Q: The target is the aKG-HExxH-type peptide beta-hydroxylase from Pseudomonas aeruginosa.

Target sequence: METAWPELHAQIEECVRIFGYLPDAAFRSCSAARYSGIVYLGNMDESLLDLEESIVHETGHQVLYQLGEMTRLTLPQTPLEANYVLPWSGSRRDLFGFLHAHYIYALLVKYYWRRANLDGREAAECRGRALLILSGCLKATPMLQGDANLTEQGRIIVERLAEELAELDGEIRGRVRHEREKANAEATG

Starting nanobody, numbered sequentially along the chain: QVKLEESGGGLVQAGGSLRLSCAASGSTSGIFYMGWFRQAPGKEREFVADIDLVNDDPYYADSVKGRFTIYRDNYKNTVYLQMNSLKPEDTAVYYCNAFLAIGLKDYWGQGTQVTVSS

Structure prediction before any mutation:
């Protein structure tokens, strides 16, 4: 984690004060706004990559909860109805939950792509995870860009993420396709 | 396991058109890309086009851009390649391909011959 993304590792150390472990739960790791800076890890984290994903995912929640204490990302009149369908899971969320998920998954694309570029034994799995998560982020982006219930700060975050995701799209999808083309051309020789 | 069945190949004169189809069956829920590669005699297999099944986002090799169009049906298990303005250089066996992002695995059809005469 630190080798792949030193800045994120430093942010985890600043934002996460306590790791709790819940060994009997049949659930993945979670965070709660009421207990800011507390990350719970579950016994469903079965691999090193799954653990790294859980830590990055819960750190994203902590960052957004702390940001939400300082500024609003959605307008007060925002409907609480779960009208957004997450591209990654199909679960339904309100606007804030959808923005929250989008931010976290964009963070995971960046992490997995950095992890893949270390060319370790997990590099192929990291490329696959980055590609899948990226595709969901690209689908979510226009759903958020058009939403009238974002504040100015909410729009700034969405537009910054859109720019970053477009750059990652050029790198990730382009490299995966290029590697496929070379491998399949050589396999027929 | 994924099984791919191509159809639509054949003989056509230069400037003509053909439409290839590929139907996927079996364990199709993990397929990320579907598309085509081609192989001419004495040459390496080369990428032609694919479509991402999440965003319906097509991608083409430079040699076919503007002449070929890839798309899929409403059921999302069949992909089509519309080939227009065909050239003798397009003569090849066309293989349907399905790509799974998890595991970086490719599945292949048996191939369909496309022959473009002068």
């Amino acid at each position: 984690m630190e080798t792949a993304w030193p800045e994120l590792h430093a942010q985890i150390e600043e934002c996460v004060r306590i790791f709790g472990y819940l060994p009997d739960a049949a659930f993945r790791s979670c965070s709660a706004a009421r207990y800011s800076g507390i990350v719970y890890l579950g016994n469903m984290d079965e691999s090193l990559l799954d653990l790294e994903e859980s830590i990055v995912h819960e750190t994203g929640h902590q960052v957004l909860y702390q940001l939400g204490e300082m500024t609003r990302l959605t307008l007060p009149q925002t409907p609480l109805e779960a009208n957004y369908v997450l591209p990654w899971s199909g679960s339904r969320r309100d606007l804030f939950g959808f923005l929250h998920a989008h931010y976290i998954y964009a963070l995971l694309v960046k992490y997995y792509w950095r992890r893949a570029n270390l060319d370790g034994r997990e590099a192929a799995e990291c490329r696959g995870r980055a590609l899948l998560i990226l595709s969901g982020c690209l689908k979510a982006t226009p759903m958020l860009q058009g939403d009238a219930n974002l504040t100015e700060q909410g729009r700034i975050i969405v537009e910054r993420l859109a720019e970053e995701l477009a750059e990652l799209d050029g790198e990730i999808r382009g490299r995966v396709r290029h590697e496929r083309e070379k491998a399949n051309a050589e396999a027929t020789g | 396991q994924v099984k791919l069945e191509e159809s639509g190949g054949g003989l056509v004169q230069a400037g003509g058109s053909l439409r290839l189809s590929c139907a996927a069956s079996g364990s199709t829920s993990g397929i990320f890309y579907m598309g085509w590669f081609r192989q001419a005699p004495g040459k390496e297999r080369e990428f032609v086009a694919d479509i991402d099944l999440v965003n319906d986002d097509p991608y083409y090799a430079d040699s076919v851009k503007g002449r070929f169009t890839i798309y899929r049906d409403n059921y999302k298990n069949t992909v089509y390649l519309q080939m227009n303005s065909l050239k003798p250089e397009d003569t090849a066996v066309y293989y349907c391909n399905a790509f799974l992002a998890i595991g970086l695995k490719d599945y292949w059809g048996q191939g369909t011959q496309v022959t473009v005469s002068s």

A: All structures here, and all verdicts on whether a change helps, harms or preserves binding, are computed rather than measured.

Q: What happens with F32W+L104Y, in the binder's CDR1 and CDR3?

A: Predicted binding is sharply reduced. Originally F32 rests against the target's L131, L132 and S135, and L104 against its A124. The candidate has no reliable bound structure. The larger rings may crowd these helical surfaces, but neither change can be blamed individually.

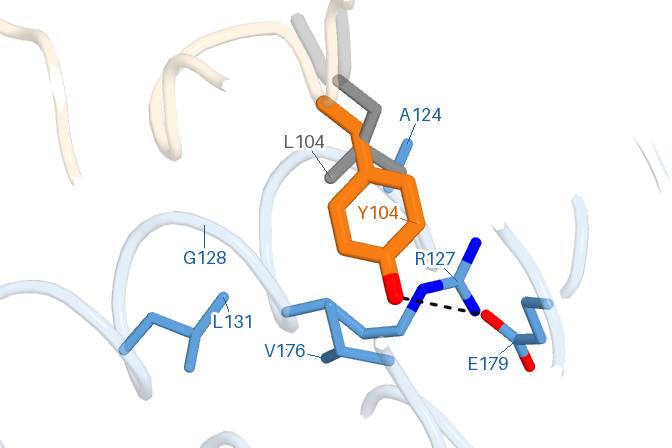
L104Y near target A124, G128 and V176, with the old side chain gray, the new one orange and target residues blue. Dashes in these pictures mark polar contacts in a single prediction; the text goes by what most predictions agree on, which may be fewer bonds.

Q: And Y33D, in CDR1?

A: It leaves predicted binding reduced. The tyrosine lies against the target's R177. An acid might seem a natural partner for arginine, but no dependable pose emerges. Perhaps aspartate is too short to replace the ring's contact. The starting design stays.

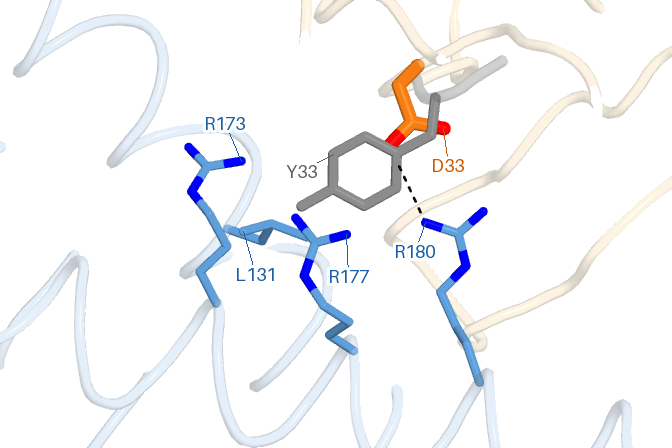
Y33D beside target R173, R177 and R180.

Q: How does L104M fare alone?

A: Predicted binding is greatly improved, making this the current lead. Methionine keeps leucine's contact with target A124 and also reaches V176, so a flexible, unbranched chain seems to suit this nonpolar patch. Elsewhere, target R173 gains a hydrogen bond with binder Y33 and loses its salt bridge with binder D57.

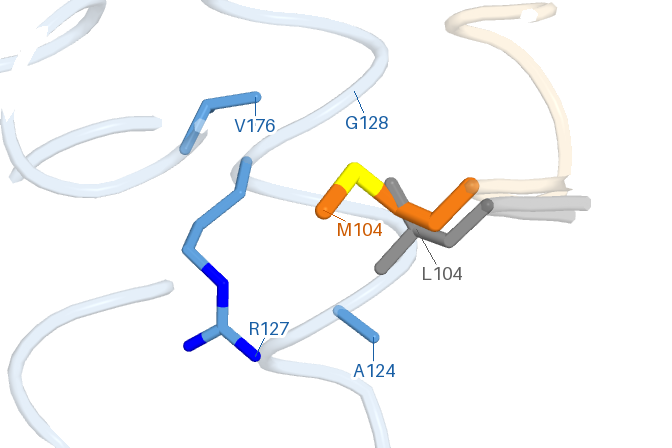
L104M with target A124 and V176.

Q: What about N55L+D57R, in CDR2?

A: The pair gives improved predicted binding and joins L104M in the current lead. N55 hydrogen-bonds to the backbone of target S135, whereas leucine nestles against S135, L138 and K139. D57 has no stable partner by now, while arginine forms a salt bridge with target D169, despite lying near the positive R173. Binder D52 also gains a hydrogen bond to S135. Either change, or both, could be responsible.

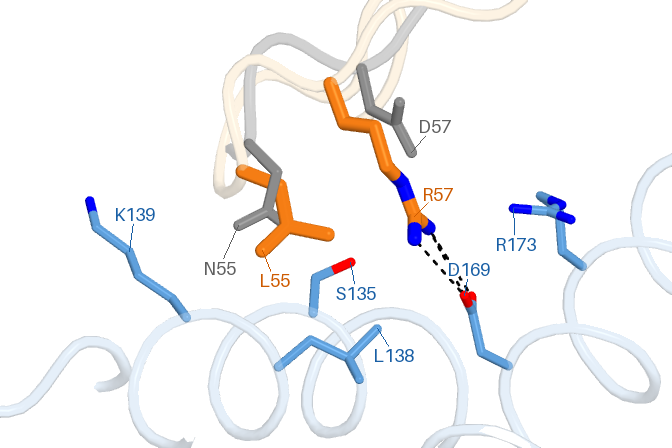
N55L+D57R among target S135, L138, K139, D169 and R173.

Q: What does F32L do?

A: Predicted binding is essentially unchanged, so the current lead stands. Leucine still meets target L131 and L132 but loses S135, while binder Y33 settles against L131. The aromatic ring appears dispensable.

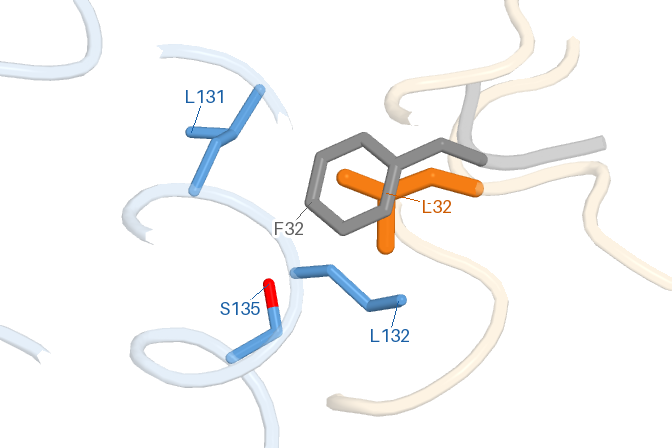
F32L facing target L131, L132 and S135.

Q: And F32T?

A: Again predicted binding is about the same, and F32 stays. Threonine only grazes target L132, but binder Y33 and A101 pick up L131, and V54 makes a backbone hydrogen bond to target K139. These neighbors may compensate for the lost ring.

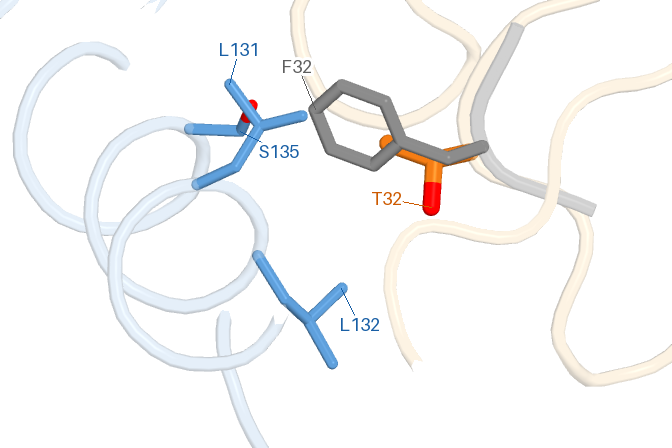
F32T near target L131, L132 and S135.

Q: What comes of L55S, in CDR2?

A: Predicted binding is much reduced. Of leucine's three target partners, S135, L138 and K139, serine keeps only L138. Binder D50 also trades its salt bridges with R177 and R180 for one with R173. Leucine's nonpolar bulk probably helps seat the loop, so it stays, though this does not settle which change drove the earlier paired gain.

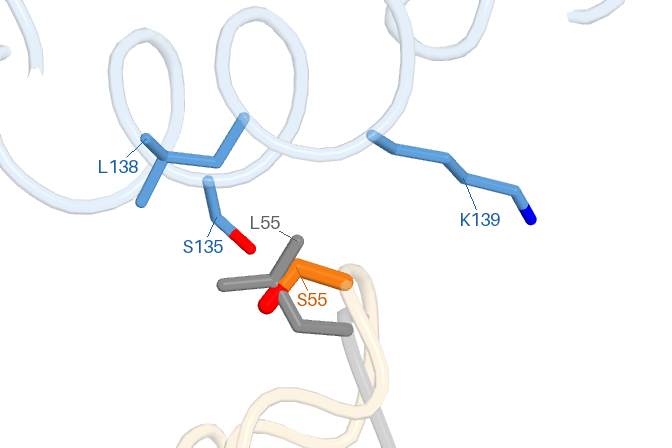
L55S beside target S135, L138 and K139.

Q: How about F99R, in CDR3?

A: A large reduction in predicted binding rules it out. Phenylalanine lies against target V176 and R180, while the arginine candidate cannot be placed with confidence. A positive charge between a nonpolar residue and another arginine is plausibly the problem.

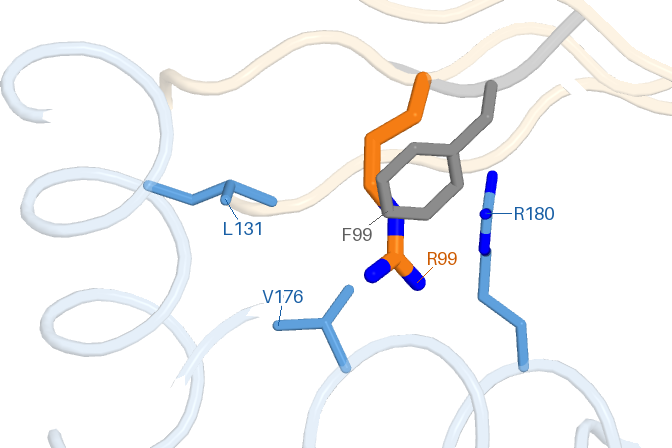
F99R near target L131, V176 and R180.

Q: What follows from Y33K?

A: Predicted binding is strongly reduced, and the tyrosine stays. In the current lead it lightly brushes target L131, R173, R177 and R180. Lysine brings a positive charge close to R173 and R177, while binder D50 loses both salt bridges and Y59 loses R177. Repulsion likely unsettles the surrounding network.

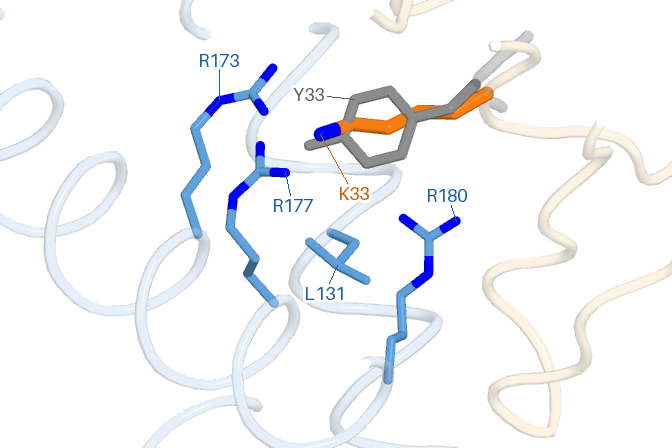
Y33K with target R173, R177 and R180.

Q: And T28I, in CDR1?

A: Predicted binding is effectively unchanged. Neither side chain makes lasting contact with the target, which probably explains the indifference. The change is not kept.

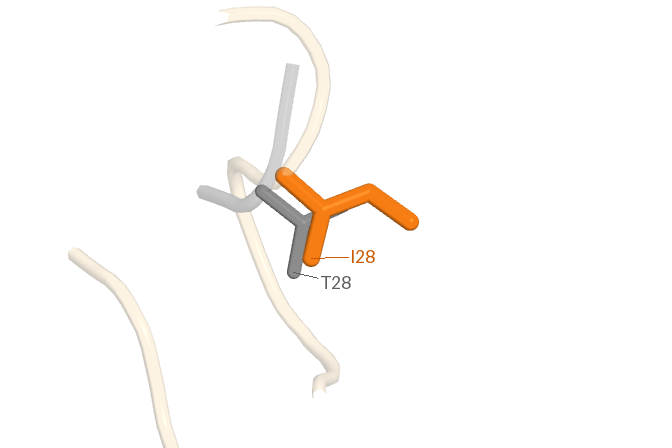
T28I, with no target residue close enough to draw.

Q: What does F99L give?

A: It leaves predicted binding roughly unchanged, so F99 remains. Leucine holds target R180 but loses V176. Nearby, binder M104 gains R127 and G128, while I102 lets go of R129 and L132. Given the arginine result, nonpolar character seems to matter more here than a ring.

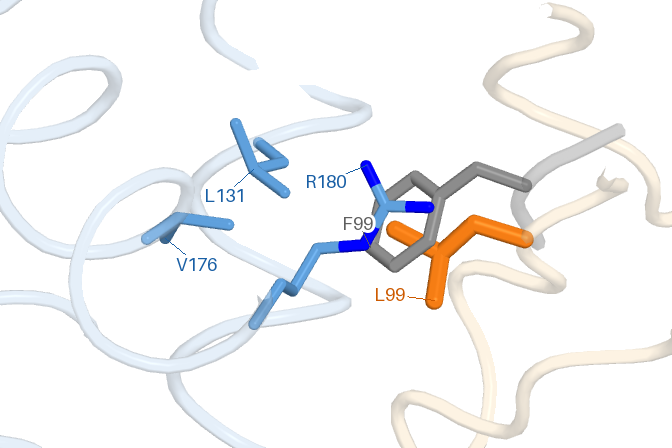
F99L near target L131, V176 and R180.

Q: What about D106I, in CDR3?

A: Predicted binding is markedly reduced, and the change is dropped. Aspartate's salt bridge with target R180 gives way to isoleucine lying against R180 and A183. Binder Y33 and F37 also gain contacts, but D50 and Y59 lose R177, and D52 loses its hydrogen bond to S135. Extra packing apparently cannot replace the charge pair.

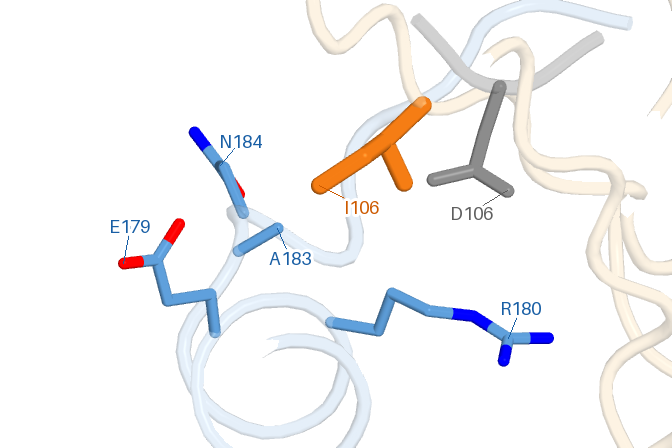
D106I beside target R180, A183 and N184.

Q: How does Y33E+L53I, spanning CDR1 and CDR2, compare?

A: Overall, predicted binding is about unchanged, and neither change is carried forward. Glutamate replaces tyrosine's light contacts with salt bridges to target R173, R177 and R180, but binder D50 loses its bridge to R180. Position 53 has no persistent target contact either way. The acids may be competing for the same arginines. Glutamate's reach could explain why it fares better than aspartate, although the accompanying changes cloud that comparison.

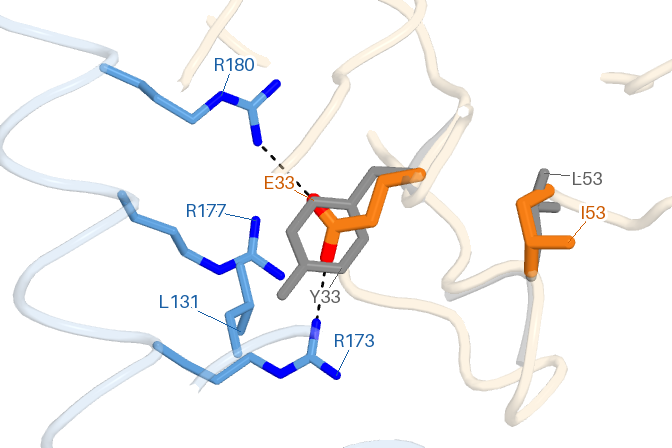
Y33E+L53I with target R173, R177 and R180.

Q: And D106E?

A: Predicted binding is improved, and this candidate becomes the current lead. Both acids form a salt bridge with target R180, so the contacts alone do not explain the gain. The extra methylene may allow a more comfortable geometry.

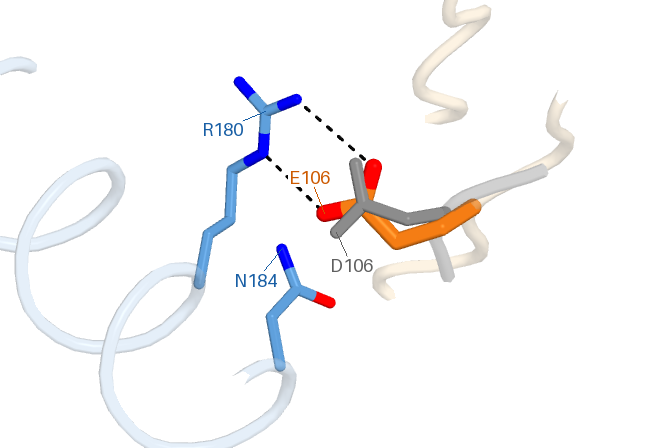
D106E next to target R180 and N184.

Q: What does V54I do in CDR2?

A: Predicted binding stays much the same. Isoleucine keeps valine's contact with target S135 and adds K139, evidently to little benefit. V54 is retained.

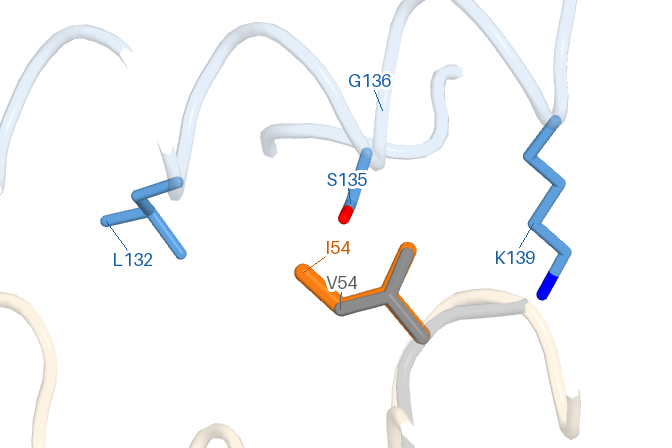
V54I near target S135 and K139.

Q: Which design comes out best overall?

A: The one carrying N55L+D57R+L104M+D106E, with a confidently modelled interface and greatly improved predicted binding over the start.

Final sequence: QVKLEESGGGLVQAGGSLRLSCAASGSTSGIFYMGWFRQAPGKEREFVADIDLVLDRPYYADSVKGRFTIYRDNYKNTVYLQMNSLKPEDTAVYYCNAFLAIGMKEYWGQGTQVTVSS

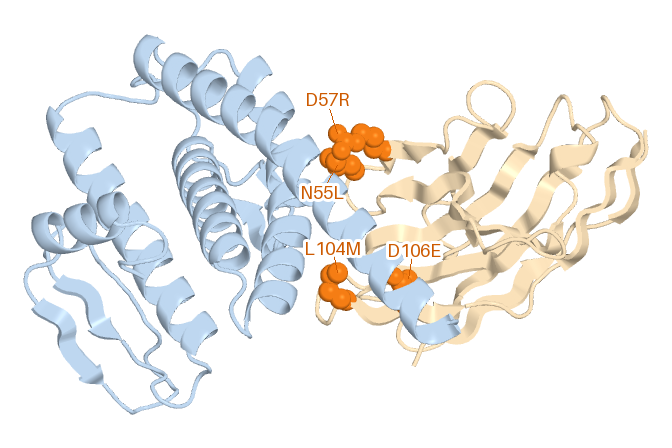
The whole final complex, target pale blue and binder pale orange, with side chains that differ from the start as orange spheres.

Q: What does this target want from a binder?

A: The predictions favor acids facing its helical stretch of arginines. Binder D52 pairs with R173, D50 with R177 and R180, and E106 with R180, where glutamate outdoes aspartate. Of these, only position 106 is probed directly. Binder R57 finds an opposite charge in target D169, though its separate benefit is unknown.

They also favor nonpolar side chains around that charged network: methionine at binder position 104 against V176, leucine at 55 against S135, L138 and K139, and phenylalanine or leucine at 99 against R180. Position 32 tolerates smaller residues, and the changes at 28 and 54 matter little.

The predictions argue against positive charge at 33 or 99, aspartate at 33, serine at 55, swapping the acid at 106 for a nonpolar residue, and enlarging 32 and 104 together. More contacts alone do not ensure better predicted binding, especially when existing salt bridges are lost along the way.